# Minibinder substitutions against an ArnR1-like winged helix-turn-helix protein

The target was an ArnR1-like winged helix-turn-helix domain-containing protein from Nitrososphaeria.

Target sequence: MKNYEFVRMWVLFHLGYLKSTEKVSESDEVKSFTLIDIWRLLKLSLVYDYPTILELWKLLEDLQHDGLIHIDEDAILSKSHLSITSKGLSFLMNVLKESKTNSDVNKIKERLYDLWAREARLKTPFAPFSLISKEAIKERLEKYLKEIEQGKK

Starting binder: SRRERRLELIERALRILEAFLERFFDRNGDNDEEFEERAADRFTSSDEFQDIVRRFSKEAGVDSDDVRELLEDIVADAVDDVFRRRRRR

Modelled complex:
């Protein structure tokens, strides 16, 4: 996979955002990404550079091995549910801090937010990011991560 | 492995669906919700879909009715997504 590190970061940011919306609403709906949902979003987002489902699965296994995500494996692998761990959230906080002084990290971060804004306009039923601005996505995720950092006791 | 083969079959189903929808839109051009349901029904009734169900059932060791239900759900979601994107314009 040519863009492994970018897709790895993309997954962590999206799962981090999903986590930031958890229990904010009083909805009974379970808000989670499955393998197939995240693959379909990647296909729409990257258009020509998206991974195969198998490549994505192997990337997700690497993320779980690193302790950054948890895969709730289903017998039909494509229905497996994905969630970010506390270590994964700490990783995202460190990326955001590094982006303030490292222009390469900042460029990756800004590309992710730009793609994300486009994804939000696609109005897809398998994505939790409908009809919100780039600034709203950024504010929610970064506020959430800051609150977690401040609440560590 | 058999787990990897299952993922490949799902991807194959979605790629075949995409090609089917392109031909279907080229011929019909209709945008209403009745058309959307017909597109999903036509694909899930096709010989290509039945062949995918059969192969998946064999490889996974899962009853074909259970496989069909799963793939029909995936197809319905994909078709809905395509129609939602087209309606944004």
């Amino acid at each position: 996979m040519k863009n492994y590190e970018f897709v790895r970061m993309w997954v962590l940011f999206h799962l981090g955002y999903l986590k930031s919306t958890e229990k904010v609403s009083e909805s009974d709906e379970v808000k989670s990404f499955t393998l197939i949902d995240i693959w379909r979003l990647l296909k729409l987002s990257l258009v020509y550079d998206y991974p195969t489902i198998l490549e994505l699965w192997k990337l997700l296994e690497d993320l779980q091995h690193d302790g950054l995500i948890h895969i709730d494996e289903d017998a039909i692998l494509s229905k497996s549910h994905l969630s970010i761990t506390s270590k994964g959230l700490s990783f995202l906080m460190n990326v955001l801090k590094e982006s303030k002084t490292n222009s390469d990290v900042n460029k990756i971060k800004e590309r992710l937010y730009d793609l994300w804004a486009r994804e939000a306009r696609l109005k897809t039923p398998f994505a939790p990011f409908s009809l919100i601005s780039k600034e709203a996505i950024k504010e929610r995720l970064e506020k959430y991560l800051k609150e977690i950092e401040q609440g560590k006791k | 492995s058999r787990r990897e083969r299952r993922l490949e079959l799902i991807e194959r189903a979605l790629r075949i669906l995409e090609a089917f929808l392109e031909r279907f839109f080229d011929r019909n051009g209709d945008n209403d919700e009745e058309f959307e349901e017909r597109a999903a029904d036509r694909f899930t009734s096709s010989d290509e879909f039945q062949d995918i169900v059969r192969r998946f059932s064999k490889e996974a060791g899962v009853d074909s009715d259970d496989v069909r239900e799963l793939l029909e759900d995936i197809v319905a979601d994909a078709v809905d997504d395509v129609f939602r994107r087209r309606r944004r314009r």

All structures and binding outcomes here were computed, not measured.

## Trial 1

Glu18Gln + Phe56Leu removed a charge from binder helix 1 and an aromatic ring from helix 3. The starting design had no reliable docking position, so neither old residue had assignable contacts. Predicted affinity was lower. The variant could not be placed either, leaving the decline unexplained.

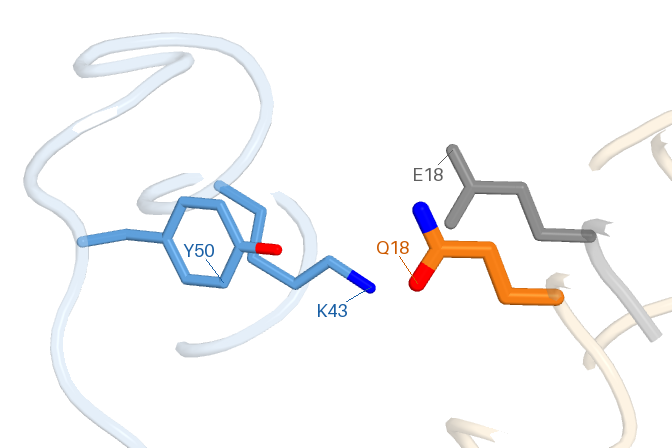
Glu18Gln with target Lys43 and Tyr50, showing the old side chain in gray, the new one in orange and target residues in blue. The close-ups each come from a single predicted structure, whose polar contacts are dashed; the description keeps to bonds found in a majority of the models.

## Trial 2

Arg15Asn + Asp47Gly changed helices 1 and 3 of the same undocked design. Predicted affinity was higher, and this became the parent sequence. Asn15 grazed target Lys43, while Gly47 made no consistent contact. Removing an arginine near that lysine may have eased repulsion, though the substitutions were not tested separately.

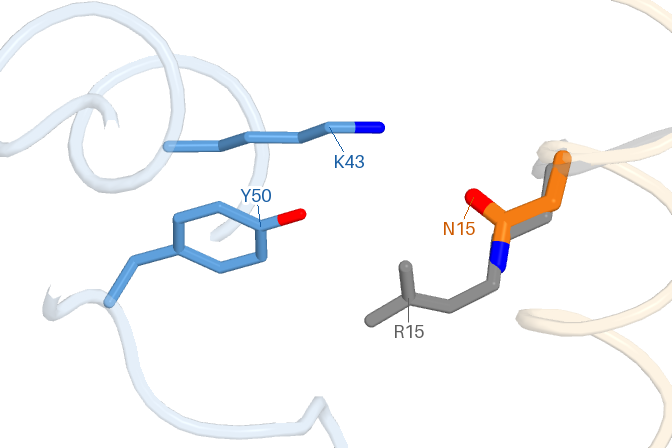
Arg15Asn with target Lys43 and Tyr50.

## Trial 3

Arg84Val + Arg85Met altered helix 4, where Arg84 rested against target Pro125 and Arg85 brushed target Leu44 and Thr124. The pair gave higher predicted affinity and was carried forward. Val84 kept the proline contact, Met85 lay against Thr124 and Pro125, and binder Arg88 gained a hydrogen bond to the backbone of target Lys123. Nonpolar side chains probably suited this largely nonpolar patch better.

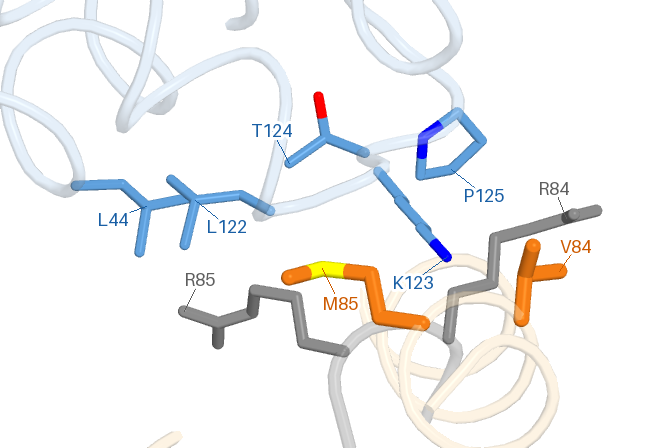
Arg84Val + Arg85Met with target Leu44 and Leu122 through Pro125.

## Trial 4

Arg3Lys + Glu8Asn + Leu17Arg all fell in helix 1. Arg3 formed a salt bridge with target Glu73 and touched target Leu77, Glu8 met target Leu54, and Leu17 had no regular partner. Predicted affinity was much lower, and the binder lost its defined placement. Arginine at position 17 may have disturbed the binder's own hydrophobic packing.

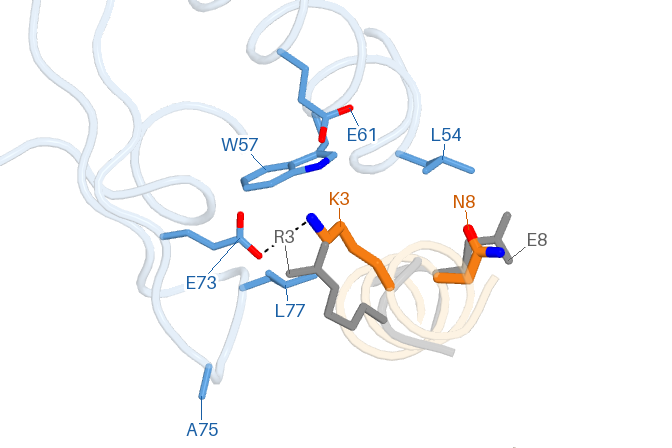
Arg3Lys + Glu8Asn with target Leu54, Glu73 and Leu77.

## Trial 5

Arg3Lys + Arg6Gln + Glu11Asn also changed helix 1. Arg3 paired with target Glu73, Arg6 had no stable contact, and Glu11 touched target Trp39, Thr52 and Ile53, hydrogen-bonding to the Ile53 backbone. Predicted affinity was higher, making this the parent sequence.

The binder shifted on the target. Lys3 preserved the salt bridge, Asn11 retained only Thr52, and Gln6 hydrogen-bonded to the backbone of target Ala75 and Leu77. Binder Asp77 also gained a salt bridge with target Arg40. These new polar links plausibly outweighed the lost contacts.

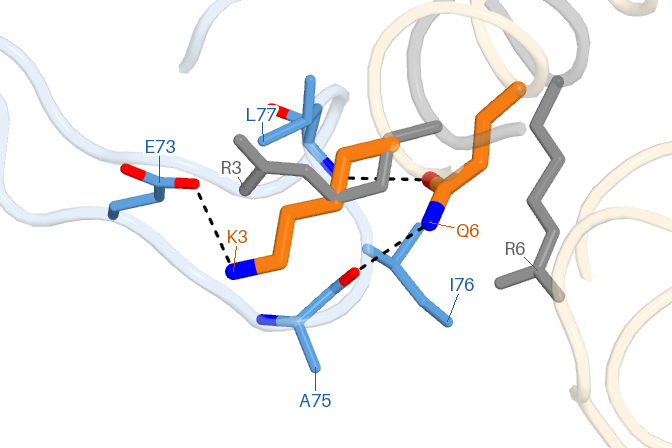
Arg3Lys + Arg6Gln with target Glu73, Ala75, Ile76 and Leu77.

## Trial 6

Glu4Asp + Asn11Leu shortened one helix 1 side chain and made another nonpolar. Glu4 lay against target Leu54, near the like charge of target Glu61, and Asn11 touched target Thr52. The result was much lower predicted affinity. Asp4 formed a salt bridge with target Lys58 but left Leu54, while Leu11 still met Thr52. The new bridge perhaps could not offset lost packing, including that of binder Leu7 against target Leu35.

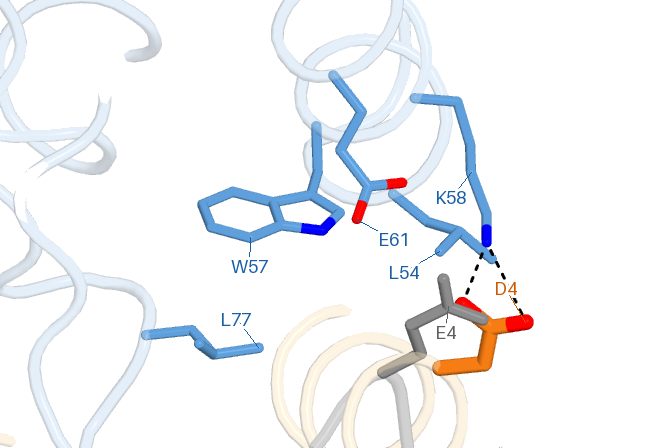
Glu4Asp with target Leu54, Lys58 and Glu61.

## Trial 7

In Lys3Arg + Leu7Phe + Ile10Asp, the old helix 1 residues were Lys3, paired with target Glu73; Leu7, nestled among target Leu35, Ile53, Leu54, Trp57 and Leu77; and Ile10, skimming target Ser78. Predicted affinity was far lower, with no dependable docking position. Arg3 had been compatible with docking earlier, so the larger ring or the charge beside this hydrophobic patch seemed likelier causes.

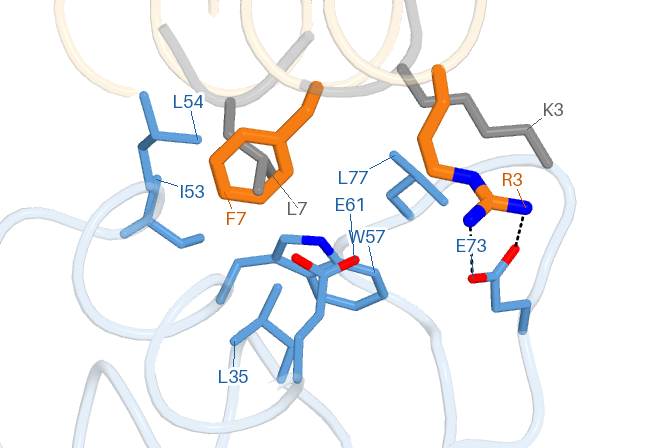
Lys3Arg + Leu7Phe with target Leu35, Ile53, Leu54, Trp57, Glu73 and Leu77.

## Trial 8

Leu14Val + Asp81His changed helices 1 and 4. Leu14 leaned on target Trp39, while Asp81 formed a salt bridge with target Arg40 and touched target Leu44. The variant had lower predicted affinity. Val14 kept its contact, but His81 moved to target Lys43, Val47 and Tyr50, hydrogen-bonding to the Val47 backbone. Losing the Arg40 bridge and binder Met85's contact with Leu44 may have contributed.

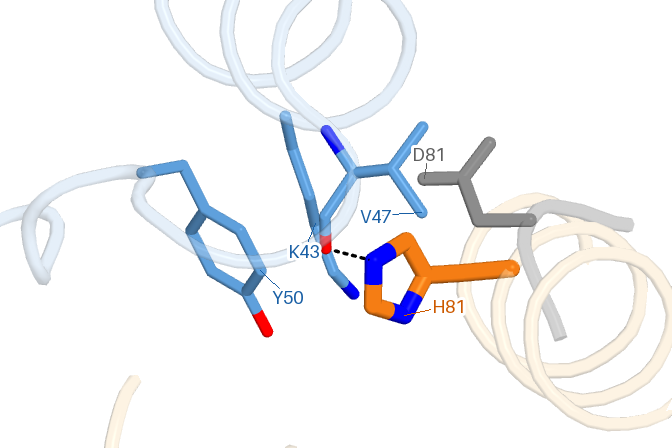
Asp81His with target Lys43, Val47 and Tyr50, the old binder overlaid on the new pose.

## Trial 9

Glu8Ile + Asp81Gln neutralized two binder acids, Glu8 beside target Leu54 and Asp81 beside target Arg40 and Leu44. Predicted affinity came out much lower. Ile8 still met Leu54, whereas Gln81 only brushed its former partners. An amide cannot form a salt bridge, which could explain part of the drop.

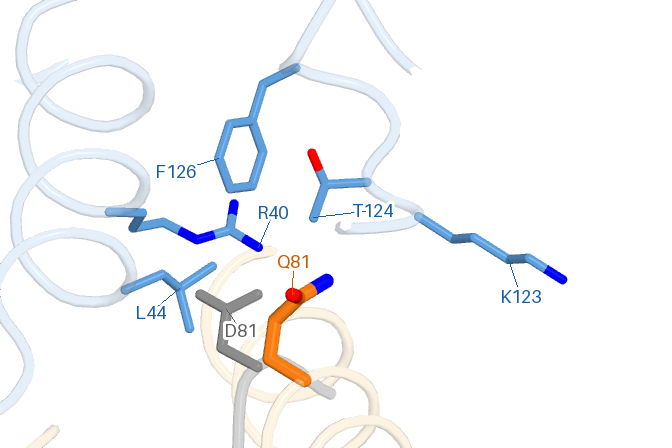
Asp81Gln with target Arg40 and Leu44.

## Trial 10

Glu4Phe + Glu8Pro replaced the helix 1 glutamates that both touched target Leu54. Predicted affinity was far lower, and the binder's position became uncertain. Proline lacks the backbone hydrogen that helical bonding needs and may have distorted helix 1, although phenylalanine's share remained unknown.

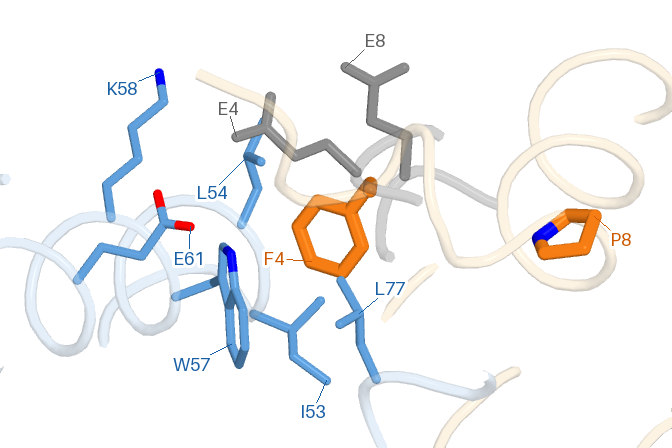
Glu4Phe + Glu8Pro with target Leu54, Trp57, Lys58 and Glu61.

## Trial 11

Leu7Phe + Asp77Glu enlarged binder Leu7, in the hydrophobic patch around target Trp57, and binder Asp77, which bridged to target Arg40. Predicted affinity was essentially unchanged, and the parent sequence stayed. Phe7 kept leucine's partners and added target Ser78, while Glu77 preserved the bridge. The ring could apparently fit, making Ile10Asp the stronger suspect in trial 7.

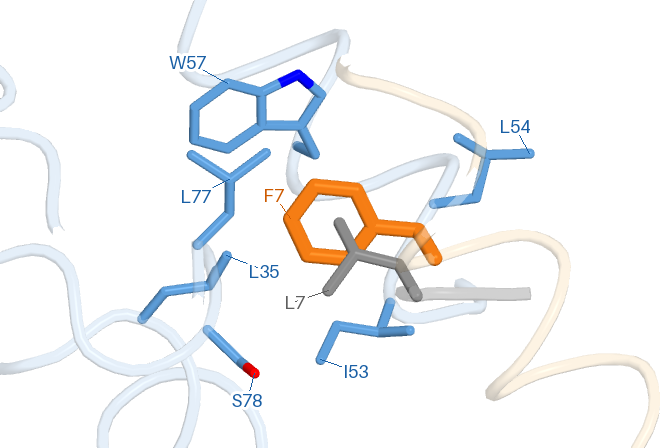
Leu7Phe with target Leu35, Ile53, Leu54, Trp57, Leu77 and Ser78.

## Trial 12

Asp81Glu + Met85Val altered helix 4, where Asp81 paired with target Arg40 and Met85 covered target Leu44 and Val47. Much lower predicted affinity followed. Glu81 kept the salt bridge and reached target Phe126, but Val85 had no lasting contact. Valine was probably too short, though the longer acid may also have fitted poorly.

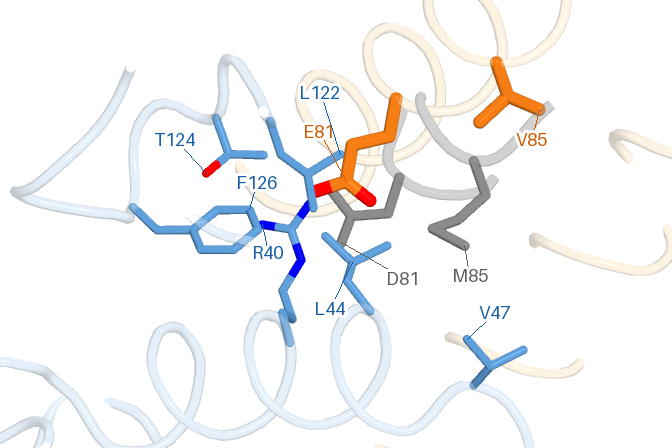
Asp81Glu + Met85Val with target Arg40, Leu44, Val47 and Phe126.

## Trial 13

Leu14Trp + Asp81Lys enlarged the binder residue facing target Trp39 and reversed the charge facing target Arg40. Predicted affinity was lower. Trp14 added target Lys43 and Tyr50, hydrogen-bonding to the tyrosine, while Lys81 turned to Tyr50 and the backbone of target Val47. As with His81, the new contacts seemingly failed to replace the Arg40 bridge and binder Met85's hold on target Leu44.

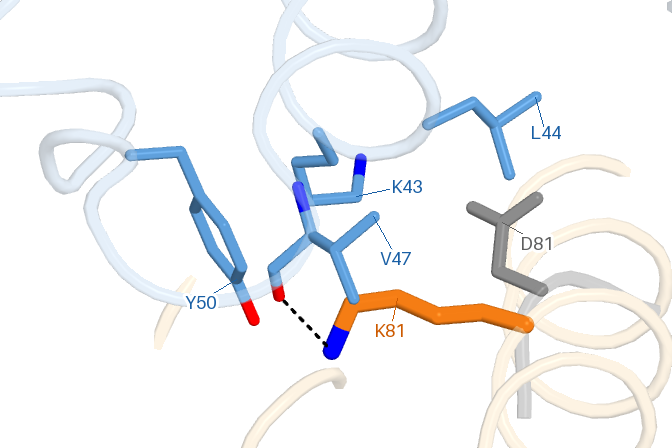
Asp81Lys with target Lys43, Leu44, Val47 and Tyr50, the old binder overlaid on the new pose.

## Trial 14

Leu70Asp + Asp80Arg changed helix 4, where Leu70 touched target Ile76 and Asp80 had no consistent partner. With higher predicted affinity, this variant became the parent sequence. Asp70 kept Ile76, reached target Lys79 and hydrogen-bonded to target Ser78, while Arg80 grazed target Pro125. Binder Glu4 also gained a salt bridge with target Lys58. An acid plausibly suited the serine and lysine better than leucine had, but its effect was not isolated.

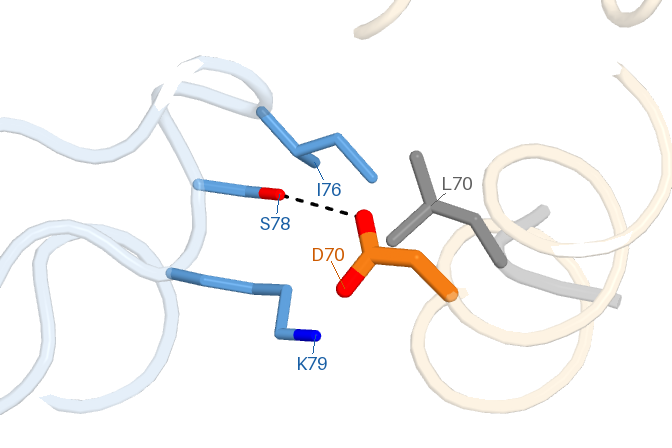
Leu70Asp with target Ile76, Ser78 and Lys79.

## Trial 15

Glu8Asn + Arg88Leu replaced helix 1's Glu8, against target Leu54, and helix 4's Arg88, against target Leu122 and near the like charge of target Arg118. Predicted affinity stayed about level, so neither substitution was kept. Both new residues made only glancing contacts, and relief of repulsion may have balanced lost packing. The tolerance of Lys3 earlier and Asn8 here pointed to Leu17Arg in trial 4, albeit in a different background.

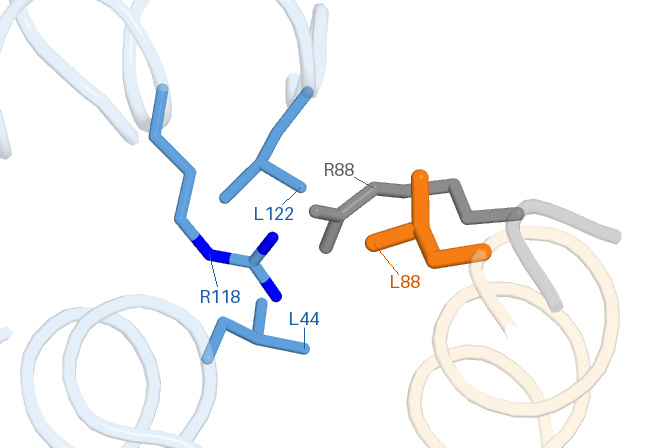
Arg88Leu with target Leu44, Arg118 and Leu122.

## Trial 16

Leu7Tyr + Ile10Met changed helix 1, where Leu7 now sat among target Leu54, Trp57 and Leu77, and Ile10 met target Ile53. Predicted affinity was much lower. Tyr7 added target Leu35, Ser78 and a hydrogen bond to the Leu77 backbone, while Met10 kept Ile53. However, binder Glu4 left Leu54, and binder Phe56 and Val62 left target Ile76. Since phenylalanine had been tolerated, the hydroxyl or the methionine may have unsettled the fit.

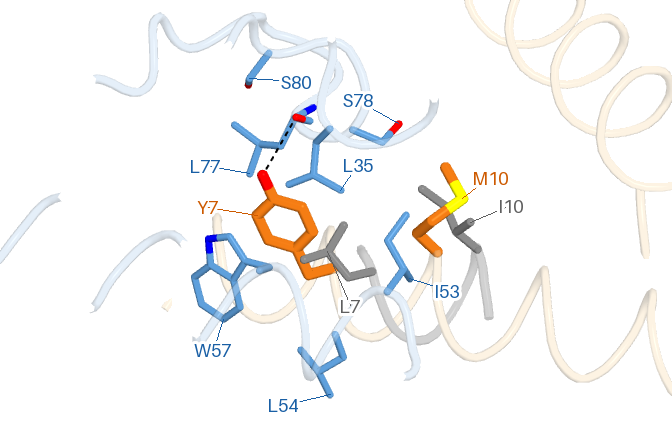
Leu7Tyr + Ile10Met with target Leu35, Ile53, Leu54, Trp57, Leu77 and Ser78.

## What the predictions favored

The best design came from trial 14, with a confidently modelled interface and far higher predicted affinity than the start. It carried Arg3Lys + Arg6Gln + Glu11Asn + Arg15Asn + Asp47Gly + Leu70Asp + Asp80Arg + Arg84Val + Arg85Met.

Final binder: SRKERQLELINRALNILEAFLERFFDRNGDNDEEFEERAADRFTSSGEFQDIVRRFSKEAGVDSDDVREDLEDIVADAVRDVFVMRRRR

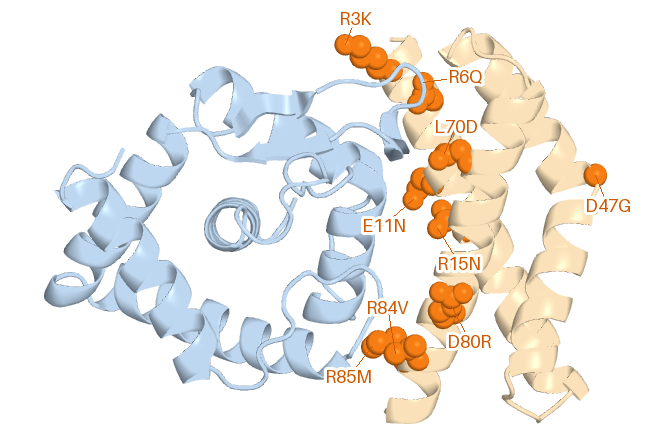
The final complex, with the target pale blue, the binder pale orange and side chains differing from the start as orange spheres.

On binder helix 1, the predictions favored nonpolar residues at positions 7, 10 and 14, facing the target's Leu54/Trp57/Leu77 patch, Ile53 and Trp39, respectively. Polar residues surrounded them: a positive charge at 3 for target Glu73, glutamate at 4 for target Leu54 and Lys58, and glutamine at 6 for the target backbone.

On helix 4, they favored aspartate at 70 beside target Ser78 and Lys79, an acid at 77 and aspartate at 81 around target Arg40, and a long nonpolar side chain at 85 over target Leu44 and Val47. Binder Phe56 and Val62 covered target Ile76, and binder Ile74 met target Ile36.

The predictions argued against proline in helix 1, charge at 10 or 17, tyrosine at 7, shortening residue 85, and replacing Glu4 or Asp81. Because substitutions always came in groups, each of these individual preferences remained an inference.